Engineer: This site on a DUF3891 family protein from Thermoactinomycetaceae mixes exposed hydrophobic side chains with acidic and basic ones. How does a binder cover the greasy surface while satisfying the charges around it?

The target is: MIVRKQGDRFVLFRQHDHALVSADFALKLKEIGRFHPSAVYAIAMHDVGWRLLDREVLWNEEEDRPYSFMDYPLGPKLPAYKAGIDRVAAEDAYAGCLCSMHYASFFEGVSDPAAVRFREEELERQERLKAGMKSEERDGLNRDLRLLKFCDHLSLFVCLNEPGQNRFPWFREGMDYFGRRLLPVWESPRQLRFSPNPFREPFTVTIPYRVVNAAREPEEEGQLSIDVVC

The starting 90-residue minibinder is: QNKIDINLNIIRFFVGNYIDDDDDEEEVEELLEEAKELLSKFDDEDAEDILYKLMGEALKEARKTDDPEEILKRIIKVLKSLIEKLKKMQ

Computed backbone of the complex, before any changes:
Amino acid sequence: MIVRKQGDRFVLFRQHDHALVSADFALKLKEIGRFHPSAVYAIAMHDVGWRLLDREVLWNEEEDRPYSFMDYPLGPKLPAYKAGIDRVAAEDAYAGCLCSMHYASFFEGVSDPAAVRFREEELERQERLKAGMKSEERDGLNRDLRLLKFCDHLSLFVCLNEPGQNRFPWFREGMDYFGRRLLPVWESPRQLRFSPNPFREPFTVTIPYRVVNAAREPEEEGQLSIDVVC
Amino acid sequence: QNKIDINLNIIRFFVGNYIDDDDDEEEVEELLEEAKELLSKFDDEDAEDILYKLMGEALKEARKTDDPEEILKRIIKVLKSLIEKLKKMQ
Repeated sequence: MIVRKQGDRFVLFRQHDHALVSADFALKLKEIGRFHPSAVYAIAMHDVGWRLLDREVLWNEEEDRPYSFMDYPLGPKLPAYKAGIDRVAAEDAYAGCLCSMHYASFFEGVSDPAAVRFREEELERQERLKAGMKSEERDGLNRDLRLLKFCDHLSLFVCLNEPGQNRFPWFREGMDYFGRRLLPVWESPRQLRFSPNPFREPFTVTIPYRVVNAAREPEEEGQLSIDVVC
Repeated sequence: QNKIDINLNIIRFFVGNYIDDDDDEEEVEELLEEAKELLSKFDDEDAEDILYKLMGEALKEARKTDDPEEILKRIIKVLKSLIEKLKKMQ
């Protein structure tokens, strides 16, 4: 889950819904056609392993809040990542490699033995998948990983900030788009633009959410809609 | 429903790289609209899984040749096969 605190309540987004929003952003980029044909599929599927984990809200008893994707226990999280990568790689090796590279990057420099084993196994998978690729494809993987991470950040920005606000620390300097710094600018609580503008036309982003209260009770379900303007 | 629309837009974008004329564009759009109508009768998660598999099959067909016209022909065949399967599941 992506978790946004709202007073004494929590707004929850499913990871896979966020991944689909990431792909929706990707489809609107001016230059999306210059990336590998599998890139948008990788972006859409990059959190598919979360579908089972996000069927339930797991509570962090110590913090008295839902676990987010950031602090979710490694024990169930790492097998879910592996299963998601397996699923994507079974359909398309290039997309599976991108998803593997994305998840492995989270554990660079992490000393937990389970995280070290996961990263080592995924690096080995990446080498196997690369061996079956054309040279041009291998050369494009790092570029397309940067695209995936950028689209991921666009969706996370919408989820982690209240509409009309830029308070979440990750986005204080904007977002990196291939060496350019894109700044999110709210025109209203419903209208968001980026400076400079990377999109070819205006569009609306929509993502389902749930609200749970401090008593761990469901209170609300709905859809967040943000107009991305040029 | 929004998730189905995003997935159909991903497929539409991908196939669009191989479309060169209005007749092919119209045929692809008709097939995607028919698939959407049939998939609307499924549970959302099942419909998403069907579309993820469809996209995977389309990607695999696009890797078999460098000829854009042949790629489009193969992807249209995949779309038509899906539609026939969905009709039988009704």

Analyst: Its first helix lies against the target's Leu20, Leu27 and Val40, while its third runs past Arg51, Tyr41 and Asp92. All structures and outcomes here are computed, and none has been measured in an experiment. Each variant is compared with the parent sequence, meaning the best design so far.

Engineer: Binder Arg63 forms salt bridges with target Asp92 and Glu137. What does Arg63→Asn do?

Analyst: It is expected to hurt. Asparagine only grazes Asp92, and being short and neutral, it probably cannot make up for the lost ion pairs.

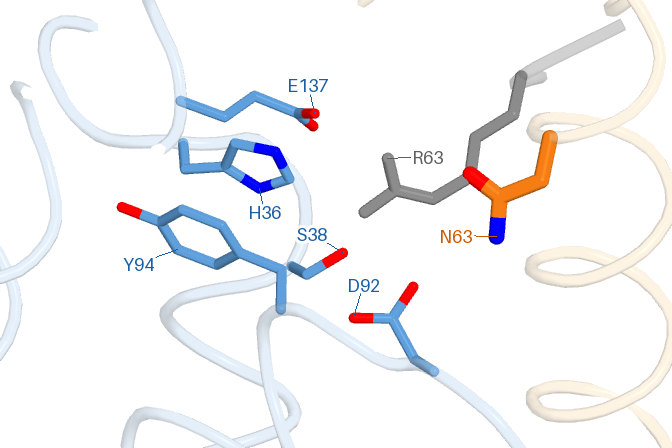
Arg63→Asn near target Asp92 and Glu137, with the old side chain gray, the new one orange and target residues blue. The close-ups each come from a single predicted structure, whose polar contacts are dashed; the text counts only contacts that most of the models share.

Engineer: And Ile10→Leu, where the binder rests on target Val40?

Analyst: The predicted effect is negative. Leucine still meets Val40, so the contacts offer no explanation, though the position of the branch may matter.

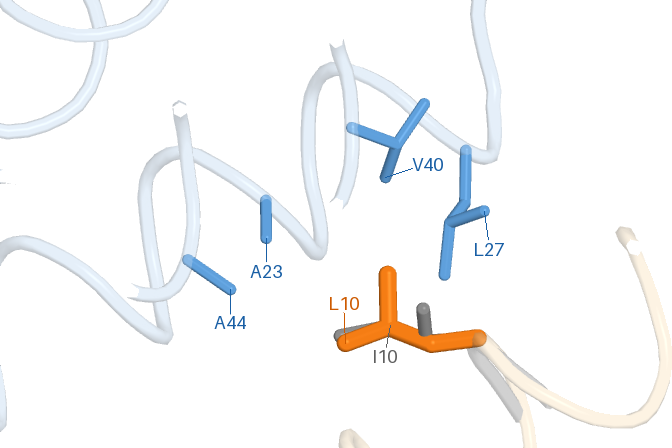
Ile10→Leu beside target Leu27 and Val40.

Engineer: Take Lys53→Tyr with Leu59→Asn. The lysine pairs with target Glu91, and the leucine lies against Ser38, Tyr41 and Asp92.

Analyst: Together they are computed to be about neutral, so the parent sequence stays. Tyr53 finds no lasting partner, while Asn59 touches Asp92 and hydrogen-bonds to the Glu91 backbone. New packing along the first helix may offset the lost salt bridges.

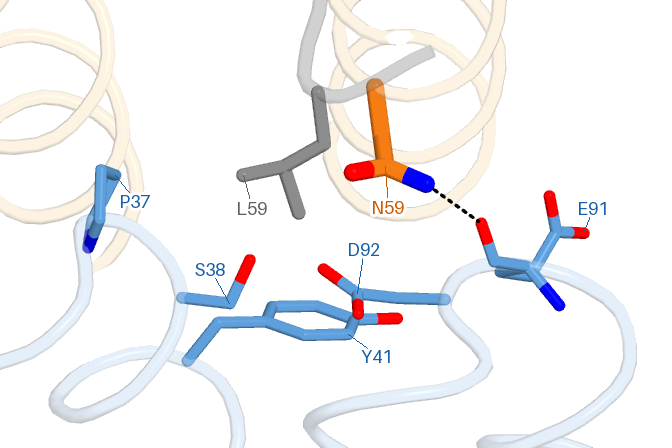
Leu59→Asn among target Tyr41, Glu91 and Asp92.

Engineer: What about Leu59→Lys at that same spot, together with Asn9→Leu, where asparagine just brushes target Leu27?

Analyst: That variant is predicted to diminish binding sharply. Leu9 settles against Leu27 and Lys59 pairs with Asp92, but binder Ile10 and Phe14 lose their packing with target Val40 and Pro37. The local gains seem to cost fit elsewhere, although neither mutation can be blamed alone.

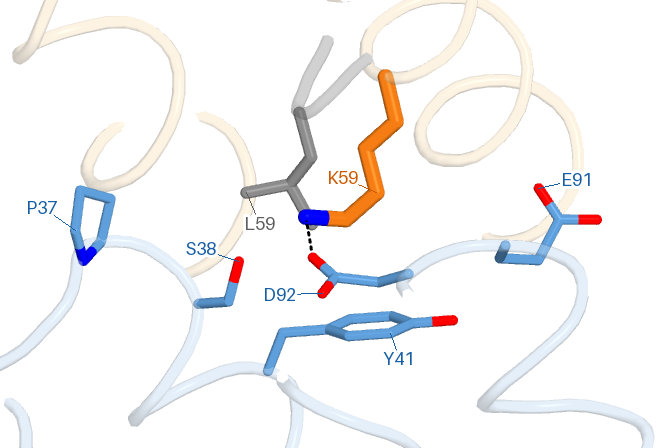
Leu59→Lys next to target Tyr41 and Asp92.

Engineer: Binder Ile10 contacts target Val40, and Phe13 covers target Leu27 and Ile32. How do Ile10→Trp and Phe13→Tyr fare together?

Analyst: They are computed to be strongly unfavorable. Tyrosine keeps the same partners and tryptophan adds Leu27, but binder Ile6 comes off target Asp24. Crowding by the large indole is plausible, though the pair doesn't isolate it.

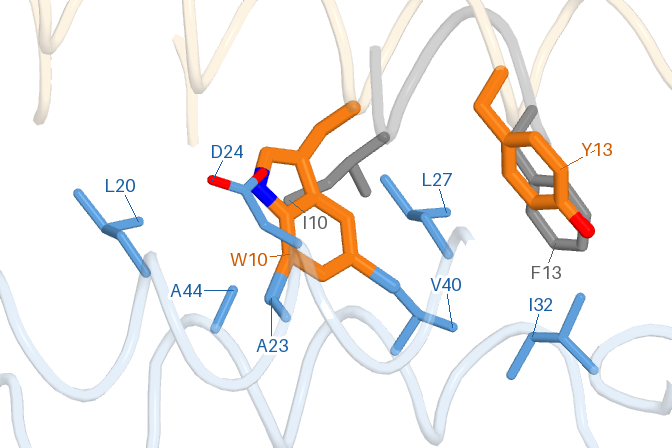
Ile10→Trp and Phe13→Tyr with target Leu27, Ile32 and Val40.

Engineer: Binder Glu48 has only glancing contact with target His16 and Leu20. What follows from Glu48→Lys?

Analyst: The predicted effect is large and negative. No reliable bound arrangement emerges, so new contacts can't be described. A positive charge may be unwelcome so near target Arg51.

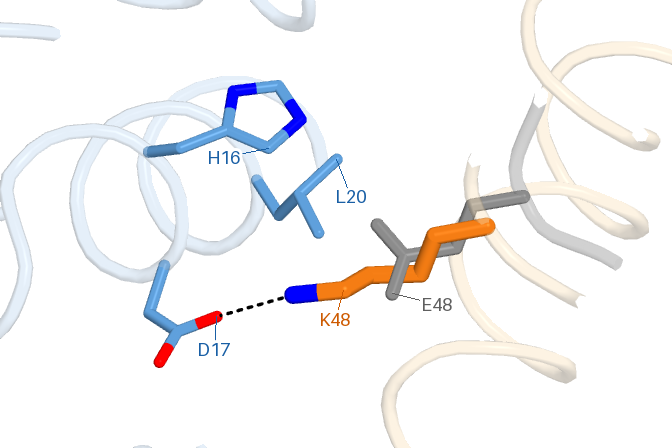
Glu48→Lys near target His16, Asp17 and Leu20.

Engineer: How about Phe14→Val, replacing the binder ring that leans on target Pro37?

Analyst: Little change is expected, and it isn't adopted. Valine hardly reaches Pro37, which suggests the ring's contact is dispensable.

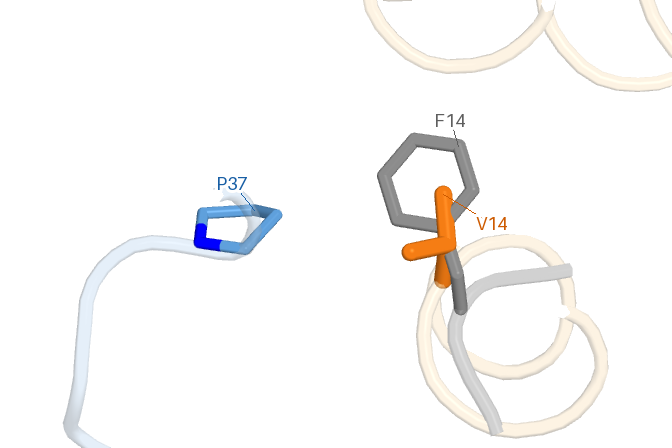
Phe14→Val opposite target Pro37.

Engineer: Now Phe13→Tyr, over target Leu27 and Ile32, comes with Tyr52→Met. Binder Tyr52 touches target His16 and Met45, with a hydrogen bond to His16 and a backbone one to Tyr41.

Analyst: This pair is predicted to boost binding, and both mutations enter the parent sequence. Tyr13 adds target Val40 and a hydrogen bond to the Ile32 backbone. Met52 keeps only Met45, while binder Glu48 takes over hydrogen bonding to His16 and binder Glu45 loses its bridge to target Arg55. Either the new hydroxyl or the rearrangement around His16 could be responsible.

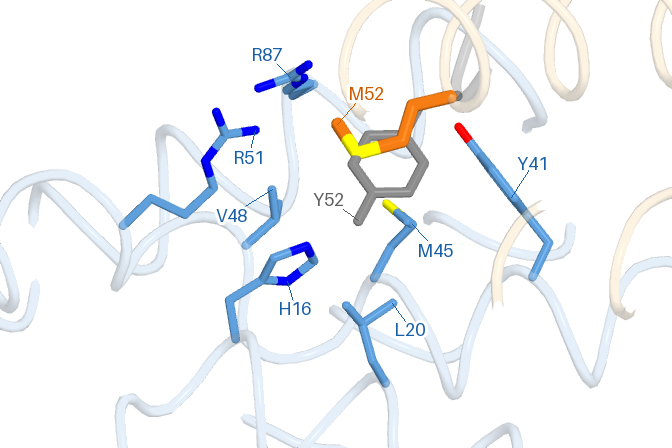
Tyr52→Met amid target His16, Tyr41 and Met45.

Engineer: Suppose Tyr13→Phe and Glu48→Gln alter the side chains making those bonds to target Ile32 and His16?

Analyst: The combination is computed to be unfavorable. Phe13 keeps the packing and adds target Gly33, but has no hydroxyl to offer, and Gln48 merely skims target His16, Leu20 and Arg51. Losing either hydrogen bond, or the negative charge, might account for it.

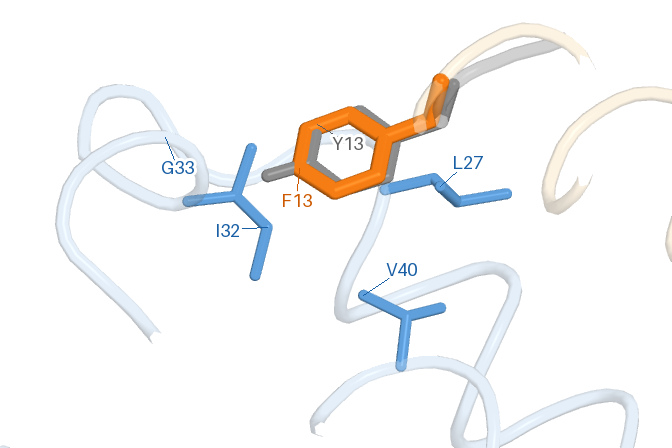
Tyr13→Phe with target Leu27, Ile32, Gly33 and Val40.

Engineer: Binder Ile10 sits on target Val40, and Met55 on target Tyr41. What of Ile10→Val plus Met55→Glu?

Analyst: They are expected to hurt badly. Both contacts persist, so the cause is unclear. Valine fills less space and glutamate is costly to shield from water, and either could contribute.

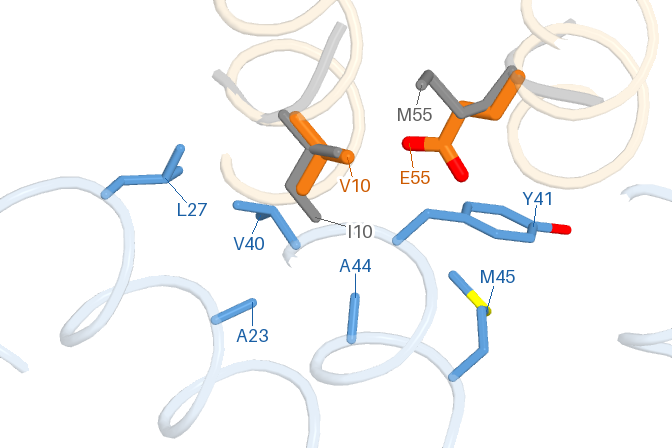
Ile10→Val and Met55→Glu facing target Val40 and Tyr41.

Engineer: And Met55→Phe, again at target Tyr41, with Tyr13→Leu, where tyrosine spans target Leu27, Ile32 and Val40?

Analyst: A steep drop in binding is predicted. The binder shifts, putting Leu13 against target Asp24, Leu27 and Lys28, and Phe55 against Val40 and Tyr41. Binder Asn2 and Lys3 lose their bonds to target Thr206 and Asp17, respectively. Redistributing the bulk may stop the helices from seating as before.

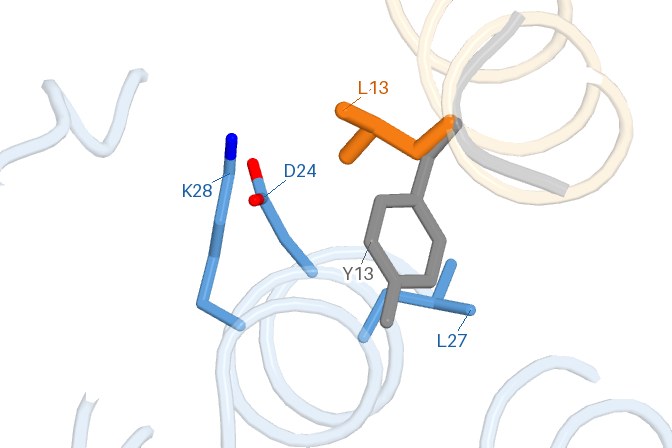
Tyr13→Leu near target Asp24, Leu27 and Lys28, with the old binder overlaid on the new pose.

Engineer: Back at the ring on target Pro37, what does Phe14→Met give?

Analyst: Here the predicted effect is negative. Methionine makes no stable contact, and binder Lys60 loses its salt bridge to target Glu91. Since valine is tolerated in the earlier parent sequence, flexibility or indirect changes seem likelier causes than losing the ring.

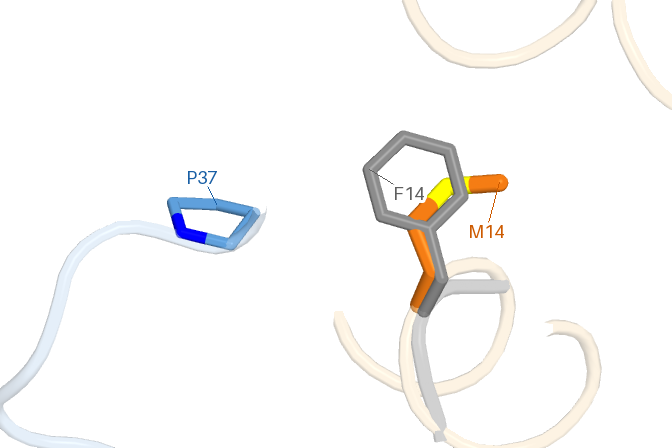
Phe14→Met beside target Pro37.

Engineer: Binder Lys3 pairs with target Asp17 and lies along Leu20. Does Lys3→Arg change anything?

Analyst: It is expected to help, and it joins the parent sequence. Arginine keeps both interactions and reaches target His16, which binder Glu48 now also packs against. Binder Met52 gains target Arg87. The added packing may outweigh the nearby like charges of target Arg14 and Arg51.

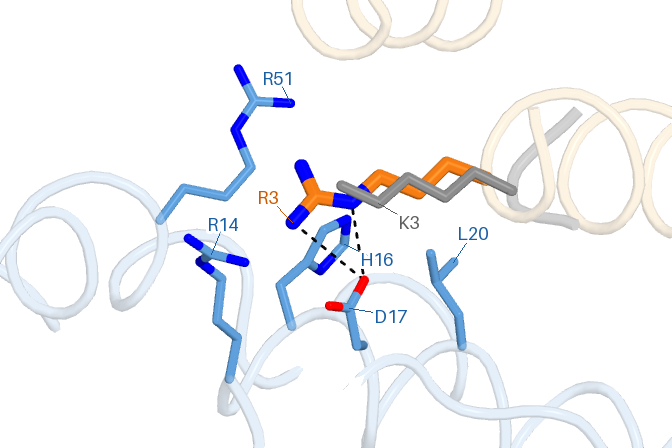
Lys3→Arg among target Arg14, His16, Asp17, Leu20 and Arg51.

Engineer: Binder Glu48 now hydrogen-bonds to target His16 and forms a salt bridge with Arg51. What happens with Glu48→Leu?

Analyst: Binding is predicted to diminish. Leucine touches both residues but can make neither polar bond. Along with the lysine and glutamine variants, that points to a preference for a carboxylate here.

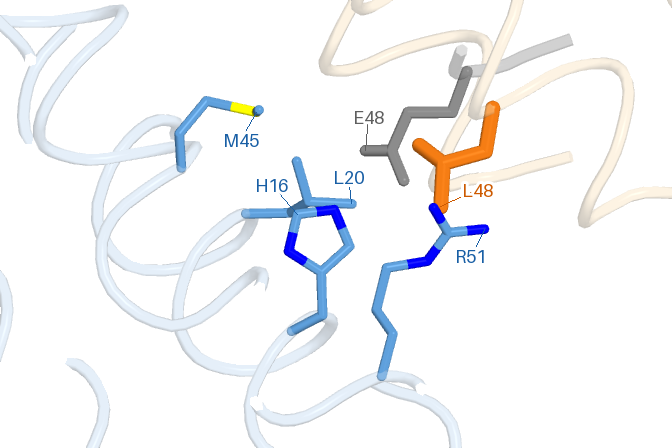
Glu48→Leu near target His16 and Arg51.

Engineer: Consider Arg63→Tyr, at the binder's salt bridge to target Asp92.

Analyst: That is computed to be highly unfavorable. Tyrosine contacts target His36 and hydrogen-bonds to Ser38 and Asp92. As with asparagine, a neutral side chain appears to be a poor substitute for a positive charge at this acidic patch.

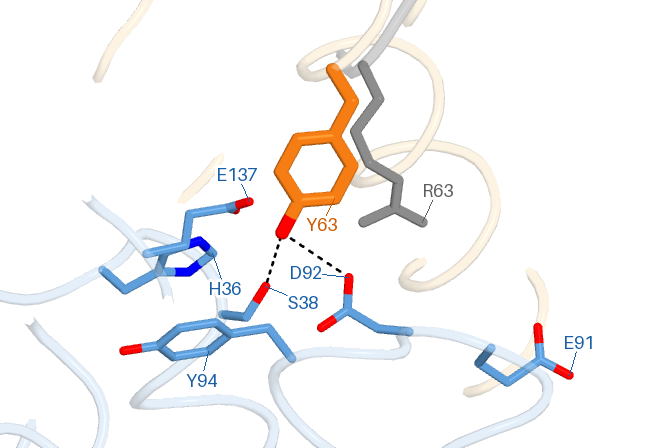
Arg63→Tyr with target His36, Ser38 and Asp92.

Engineer: Binder Glu45 rests against target Arg51 and pairs with Arg55. How does Glu45→Asp compare?

Analyst: The predicted effect is negligible, so glutamate stays. Aspartate forms salt bridges with both arginines and a backbone hydrogen bond to Arg51. An acid of either length seems to serve.

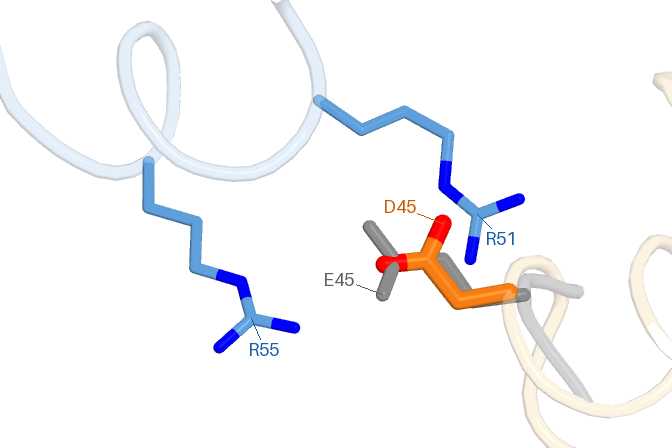
Glu45→Asp beside target Arg51 and Arg55.

Engineer: What about Arg3→Glu? The arginine touches target His16 and Leu20 and pairs with Asp17.

Analyst: Binding is expected to stay about level, and arginine is retained. Glutamate keeps Leu20 and pairs with target Arg14, while sitting near the like charge of Asp17. It apparently trades one mix of attraction and repulsion for another.

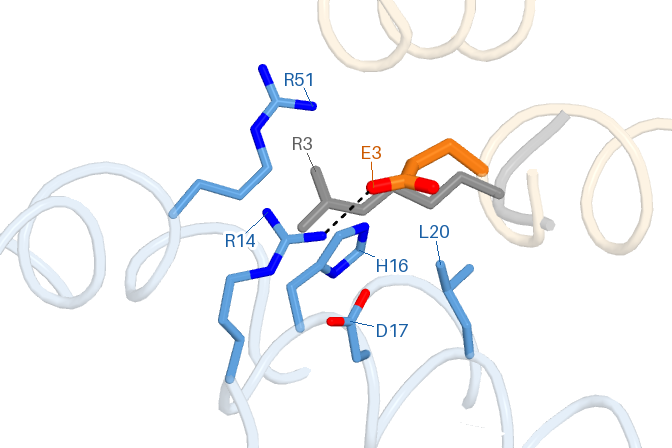
Arg3→Glu near target Arg14, Asp17 and Leu20.

Engineer: And Arg3→Gln, starting from those same arginine contacts?

Analyst: That mutation is expected to hurt. Glutamine keeps Leu20 and hydrogen-bonds to Asp17, but forms no salt bridge. With both charges on offer from the target, an ion pair of either sign may be worth more than a neutral bond.

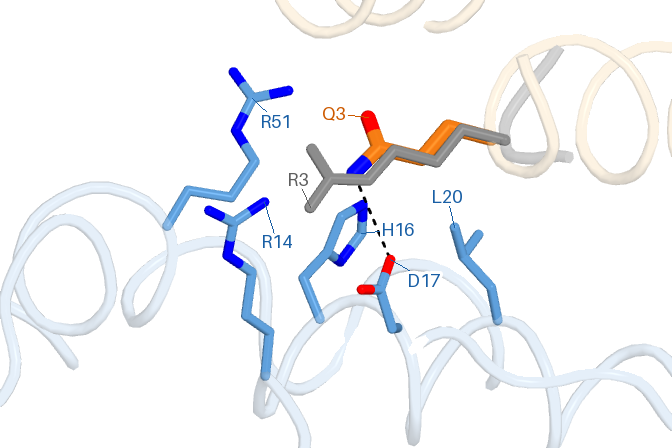
Arg3→Gln with target His16, Asp17 and Leu20.

Engineer: Which design comes out best overall?

Analyst: The one carrying Lys3→Arg, Phe13→Tyr and Tyr52→Met. It is computed to be far more favorable than the start, with a confidently modelled interface.

Its sequence is: QNRIDINLNIIRYFVGNYIDDDDDEEEVEELLEEAKELLSKFDDEDAEDILMKLMGEALKEARKTDDPEEILKRIIKVLKSLIEKLKKMQ

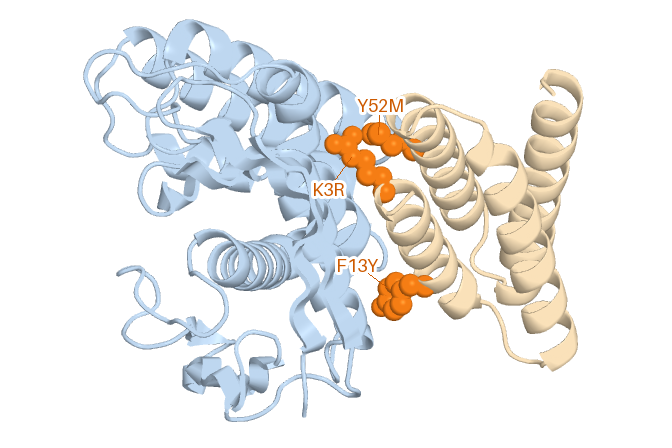
The whole final complex, with the target pale blue, the binder pale orange and the side chains that differ from the start as orange spheres.

Engineer: So what does this target want from a binder?

Analyst: The predictions favor a closely fitted hydrophobic center. On the binder, that means isoleucine at 10 against target Val40, an aromatic ring at 13 over target Leu27 and Ile32, and methionines at 52 and 55 against target Met45 and Tyr41. The evidence for 13, 52 and 55 comes only from paired mutations, and the Tyr13 hydrogen bond is absent from the final model, so its value is uncertain.

Around that center, they favor charged binder side chains: glutamate at 48 for target His16 and Arg51, either acid at 45 for target Arg55, and arginine at 63 for target Asp92. Position 3 does best with arginine or glutamate, and position 14 accepts phenylalanine or valine more readily than methionine. They argue against neutral replacements at 3, 48 or 63, a positive charge at 48, and reshaping position 10, even where the new side chain gains contacts.